# Fitting an acidic minibinder to ribosomal protein uL13

One arginine stood out on the large ribosomal subunit protein uL13. It projected from a helix at the center of the binding site, surrounded by other basic side chains and facing a 71-residue minibinder.

Target sequence: MSNHTRASKKEPERKQRENNRVKTLETSQATIIDASNLILGRMASIIAKRLLQGENIIIVNAEKAIVSGKKKAVVKERKEFLEVGHPWKGPFHYRRPDRFVRRTIRGMLPYHQPKGKQAYKRLRVYIGVPDELKDKPMETLPEASARKLKCSYITVGELAKEIGWNPEAAK

Starting binder: QYYDESDFDGYSERDVIIFKDAFDYALELGDENGEPDEQDFEHYLMEYIDDLDEVDLLLNLYDFIVERRRQ

That arginine was the target's R102, and the binder's second helix met it with E38, Q39 and E42. Every structure and binding effect described here was computed, not measured. Each design was built from the current lead and compared with it. All replacements are in the binder.

## E42L/F64Y

E42L/F64Y was predicted to weaken binding greatly, and no reliable pose emerged. Binder E42 had formed salt bridges with target R102 and R106 and a hydrogen bond with Y120, which leucine cannot do. F64 had no stable contact, so losing the acid was the likelier cause.

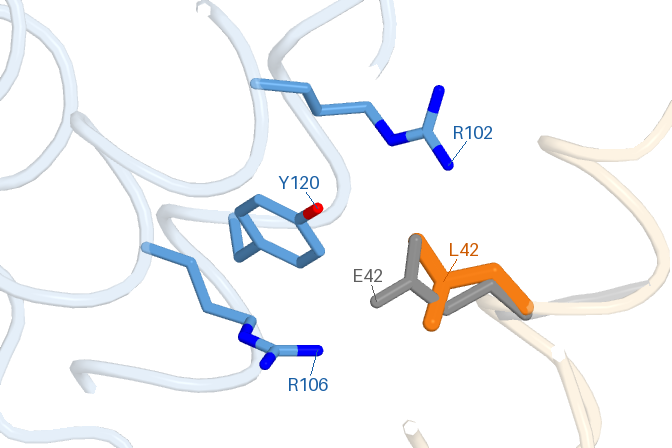
E42L overlaid on the earlier pose near R102, R106 and Y120, with the old side chain gray, the new one orange and target residues blue. Here and below, any dashes link polar atoms that lie close in one sampled model; some don't hold up in repeat predictions, and the text doesn't count them.

## Q39D/H43D

Q39D/H43D gave a predicted loss. Binder Q39 had rested against target R102 and R124 and hydrogen-bonded to the V125 backbone. Aspartate made only a salt bridge with R102, while D43 kept histidine's contact with target K121. The binder shifted, and its D37 and D40 lost their salt bridges to R124.

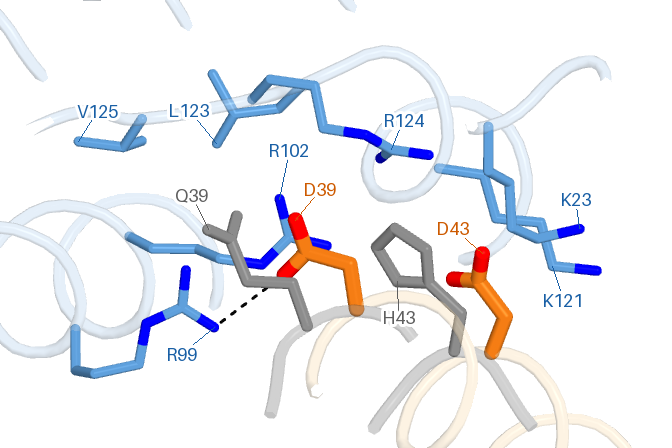
Q39D/H43D near target R102, K121, R124 and V125.

## E42Q/D50V/D56H

Predicted binding fell sharply with E42Q/D50V/D56H, leaving no dependable pose. Binder E42 had paired with target R102 and R106, D50 with K117, and D56 with R103 and R106. Stripping so much negative charge probably suited this basic surface poorly.

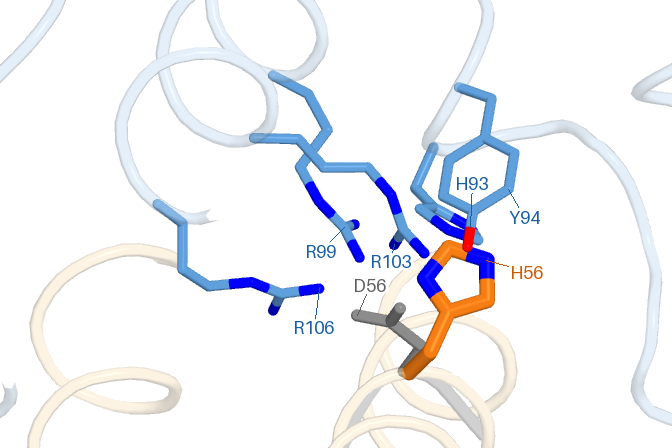
D56H overlaid on the earlier pose near target Y94, R103 and R106.

## D21Y

D21Y was predicted to strengthen binding and became the current lead. In the binder's first helix, aspartate had made no lasting contact. Tyrosine lay against the target's P12, E13 and R14, and binder Y25 and L29 picked up contacts nearby. The broad ring may have given this target loop a surface to settle on.

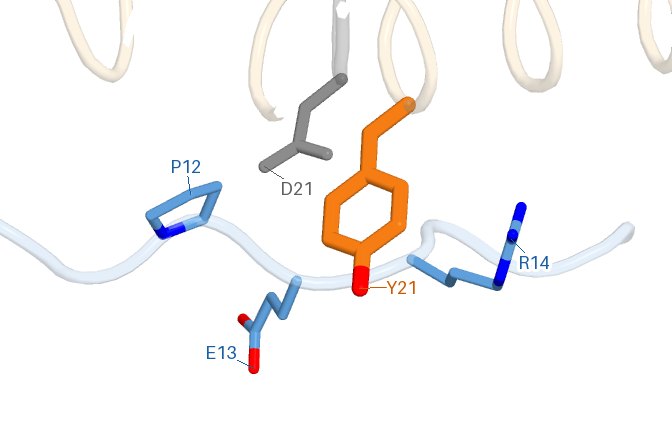
D21Y beside target P12, E13 and R14.

## Q39E/Y48E

Q39E/Y48E brought a large predicted loss. Binder E39 formed salt bridges with target R102 and R124 but lost the V125 backbone hydrogen bond, which glutamine's amide can donate. E48 gave up tyrosine's packing against target K10, E11 and P12, and the pose moved. Either change could have been responsible.

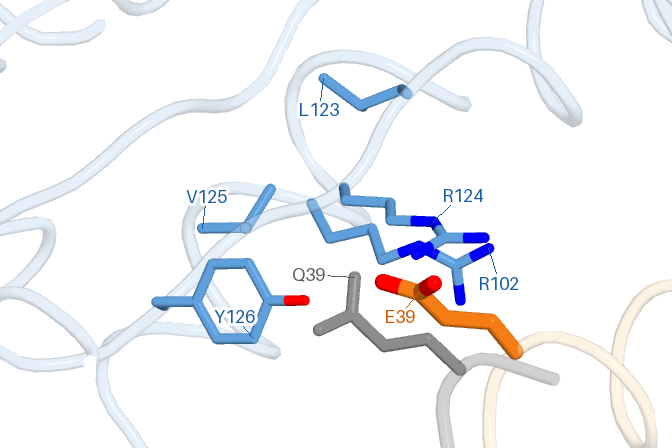
Q39E near target R102, R124 and V125.

## L29H/E38R/H43N

L29H/E38R/H43N was predicted to diminish binding severely, with no credible pose. Binder L29 had touched target N19 and N20, and H43 had touched Y120 and K121. E38 had paired with target R96, R99 and R102, so charge repulsion from an arginine there was the leading suspect.

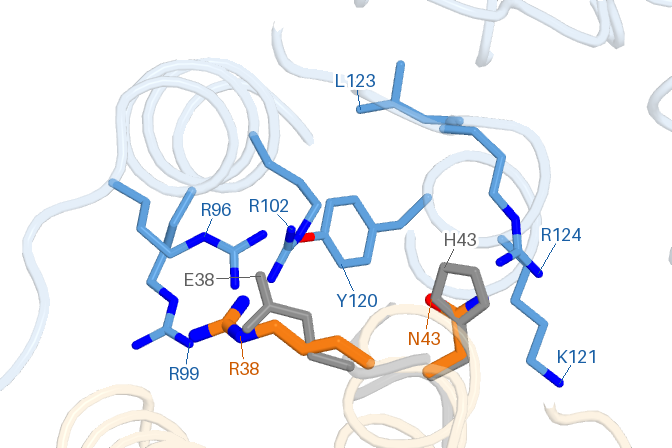
H43N and E38R overlaid on the earlier pose near target R96, R99, R102 and K121.

## D9E/E38D/F64E

D9E/E38D/F64E was predicted to boost binding and was carried forward as the current lead. The shorter D38 retained the salt bridges to target R96, R99 and R102. Binder E9 gained a backbone hydrogen bond with target K89, while position 64 still made no stable contact. The extra negative charge may have helped, but no single replacement could be credited.

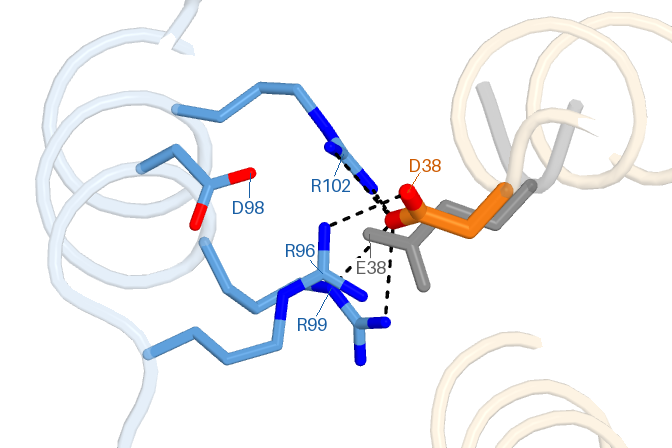
E38D among target R96, D98, R99 and R102.

## D38E/D40P

A steep predicted loss followed D38E/D40P. Position 38 kept its salt bridges, but proline at 40 only grazed target R124, where aspartate had paired with both K23 and R124. The binder shifted. Losing that acid, or straining the second helix with proline, probably mattered most.

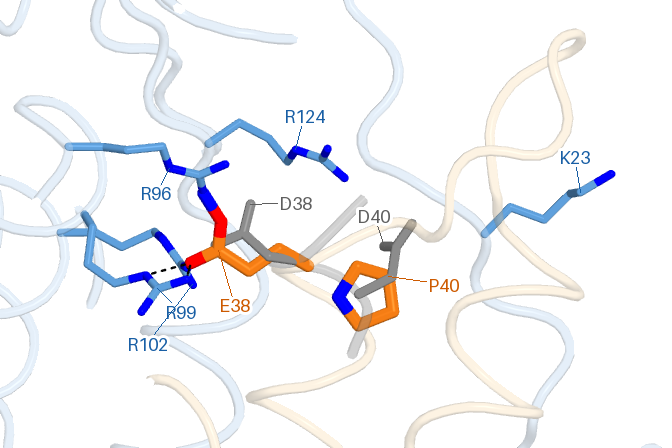
D38E/D40P near target K23, R96, R99, R102 and R124.

## Q39D/D40A/L52P

Q39D/D40A/L52P was predicted to weaken binding drastically and yielded no trustworthy pose. It replaced the binder's partners for the target's V125 backbone (Q39), K23 and R124 (D40), and R106 and Y111 (L52). The individual costs could not be separated.

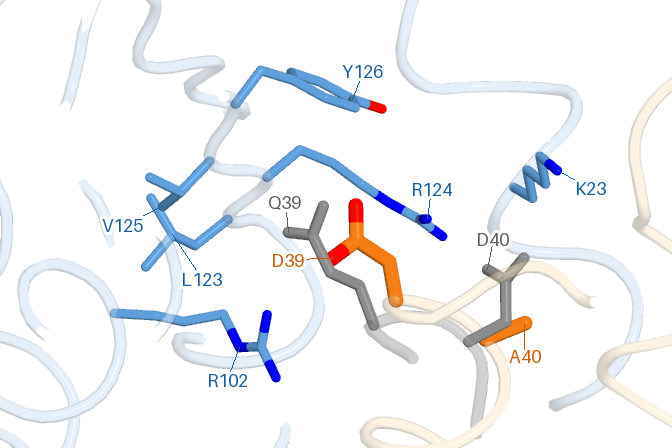
Q39D and D40A overlaid on the earlier pose near target K23, R102, R124 and V125.

## Y21D

Y21D left predicted binding essentially unchanged, and the current lead kept its tyrosine. By now the ring touched only target P12, and aspartate again found no steady partner. The tyrosine's earlier benefit seemed to depend on the rest of the design.

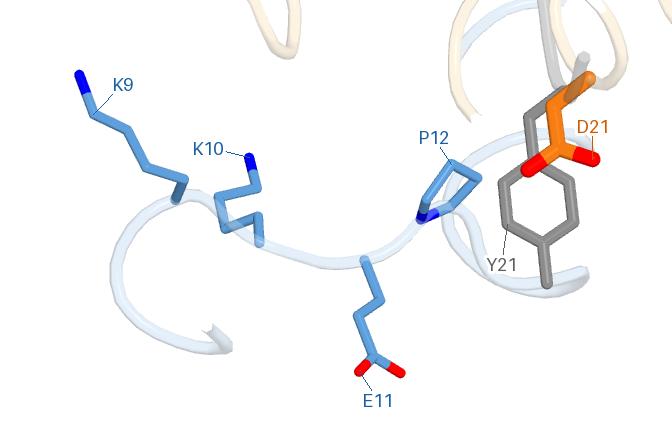
Y21D near target K9, K10, E11 and P12.

## D38T/E42W

With D38T/E42W came a large predicted loss and no reliable pose. Binder D38 and E42 had together engaged target R96, R99, R102 and R106. Neither threonine nor tryptophan can form a salt bridge, and the bulky ring may also have crowded target Y120.

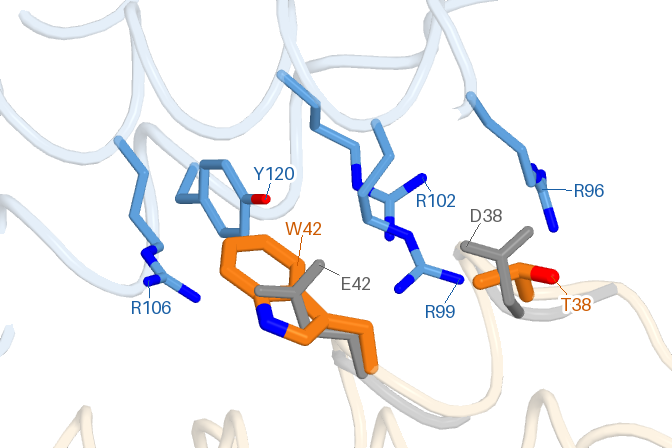
E42W and D38T overlaid on the earlier pose near target R96, R99, R102, R106 and Y120.

## Y21R/D40N

Y21R/D40N was predicted to diminish binding greatly, and its pose was uncertain. Asparagine kept the shape of binder D40 but not the charge that had paired with target K23 and R124. Arginine at 21, replacing the ring against target P12, also put a positive charge near a lysine-rich loop. Both may have hurt.

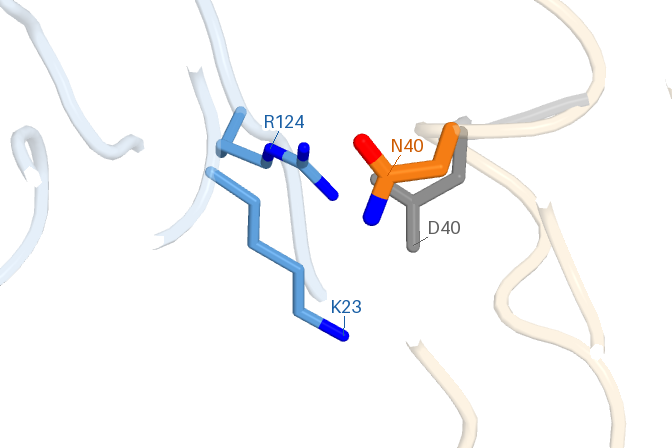
D40N overlaid on the earlier pose near target K23 and R124.

## D40A/E42D/L52E

D40A/E42D/L52E produced a heavy predicted loss without a dependable pose. Binder D40 again lost its charge, the acid facing target R102 and R106 was shortened, and glutamate replaced the leucine against target R106 and Y111. Position 40 was a recurring suspect, though never changed alone.

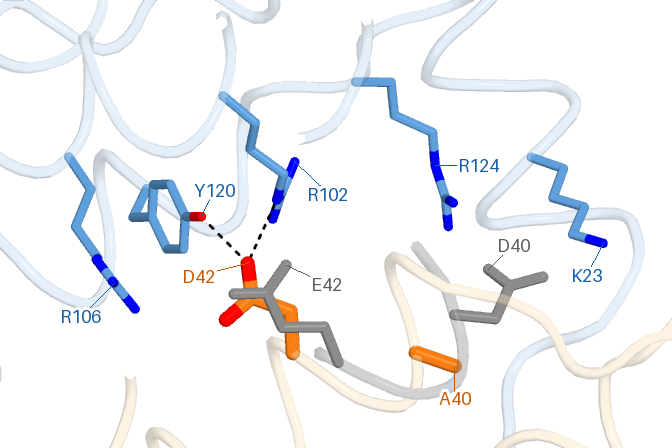
E42D and D40A near target K23, R102, R106, Y120 and R124.

## Q39W

Q39W alone was predicted to weaken binding substantially. Tryptophan spread across target R102, Y120, L123, R124 and V125, but the V125 backbone hydrogen bond disappeared. The binder moved, and its D40 lost the salt bridge to R124. That hydrogen bond, also missing with aspartate and glutamate, apparently helped position the helix.

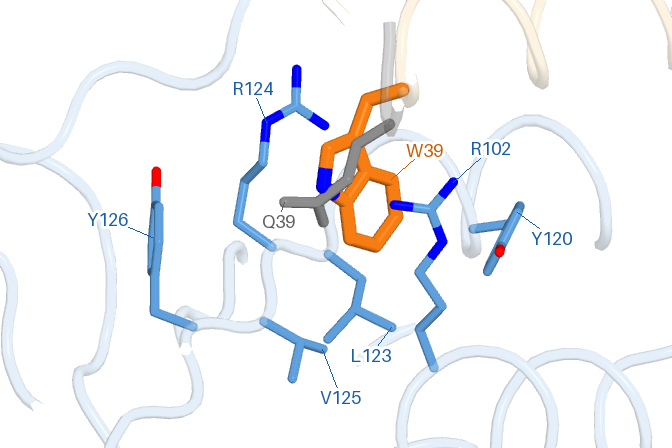
Q39W against target R102, Y120, L123, R124 and V125.

## M46V/D56F

M46V/D56F was predicted to diminish binding. Binder V46 still touched target Y120 but lost a backbone hydrogen bond with K117. In the third helix, F56 traded salt bridges with target R103 and R106 for packing against Y94 and R103. The pose shifted and binder E42 also let go of R106, suggesting that packing was a poor substitute for charge here.

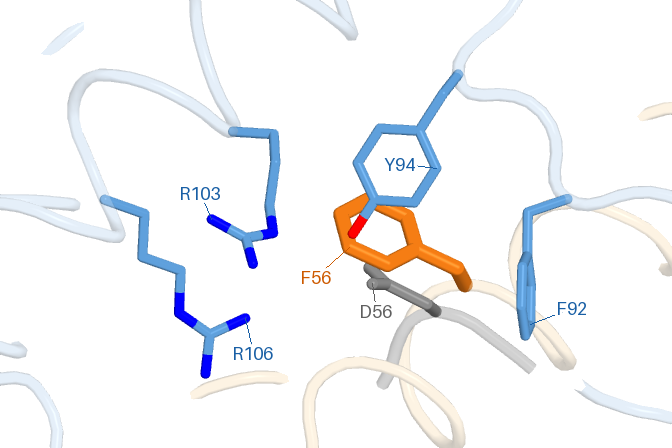
D56F near target F92, Y94, R103 and R106.

## Y25F/E42D/L52P

Y25F/E42D/L52P made little predicted difference and was not kept. Binder D42 held on to target R102 and Y120 and swapped R106 for R103. P52 still touched target Y111, and position 25 traded target N20 for K15. Because E42D and L52P were tolerated here, their earlier losses pointed toward the accompanying replacements, which both times included D40A.

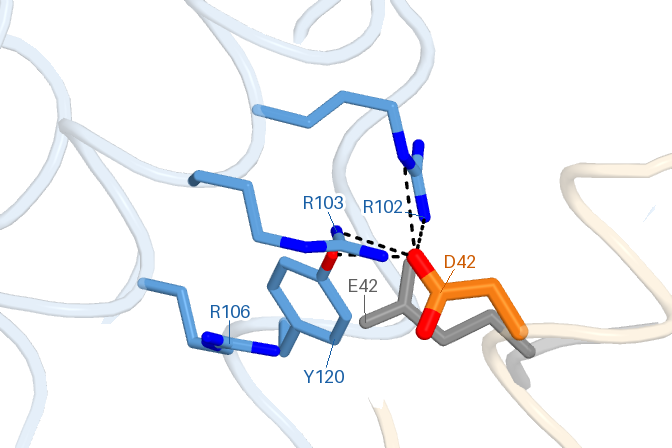
E42D among target R102, R103, R106 and Y120.

## H43N/D53N

H43N/D53N delivered a predicted gain and became the current lead. Binder N43 kept histidine's contact with target K121, left Y120 and hydrogen-bonded to R102. Binder Q39 also gained a hydrogen bond to R102, while D38 lost its salt bridge there. N53 settled against target F92, where aspartate had made no steady contact. Either asparagine may have helped, and H43N was probably not what sank the E38R design.

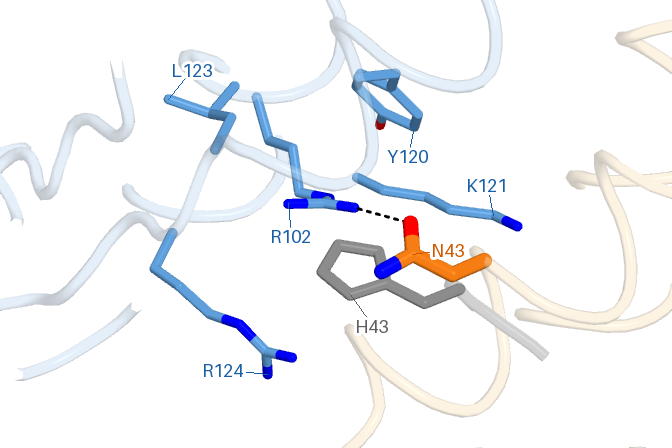
H43N near target R102, Y120 and K121.

## The resulting binder

The best design overall carried D9E/D21Y/E38D/H43N/D53N/F64E. It was predicted to bind far more strongly than the starting binder, with a confidently modelled interface.

Final binder: QYYDESDFEGYSERDVIIFKYAFDYALELGDENGEPDDQDFENYLMEYIDDLNEVDLLLNLYDEIVERRRQ

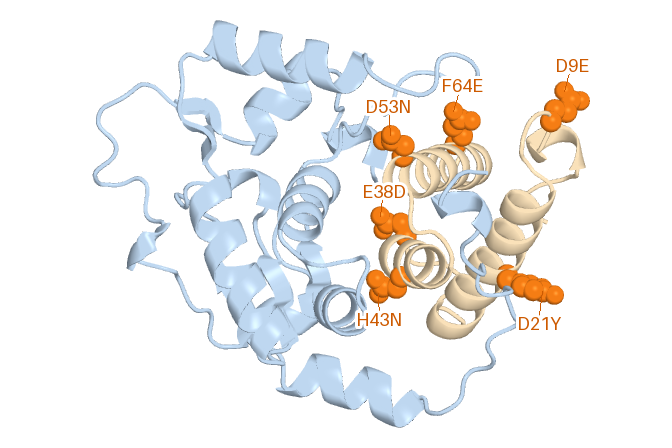
The whole final complex, with the target pale blue, the binder pale orange and side chains that differ from the start as orange spheres.

## What uL13 wants from a binder

The predictions favored an acidic second helix. Binder position 38 faced target R96 and R99, and position 42 faced R102, R106 and Y120; either aspartate or glutamate could serve at each. Aspartate was favored at 40, opposite K23 and R124, and at 56, opposite R103 and R106. Every design that removed one of these charges was predicted to bind more weakly, though always alongside other replacements.

Position 39 called for something different. The models favored glutamine, whose neutral amide could hydrogen-bond to the target's V125 backbone. Asparagines at 43 and 53, by target R102 and F92, were favored as a pair. Binder M46 and L52 supplied packing around target Y111, and Y48 covered the loop around P12, where Y21 helped in one setting but was dispensable in another.

The predictions argued against bulk or an acid at 39, a positive charge at 38, proline or any loss of charge at 40, and hydrophobic side chains in place of the central acids.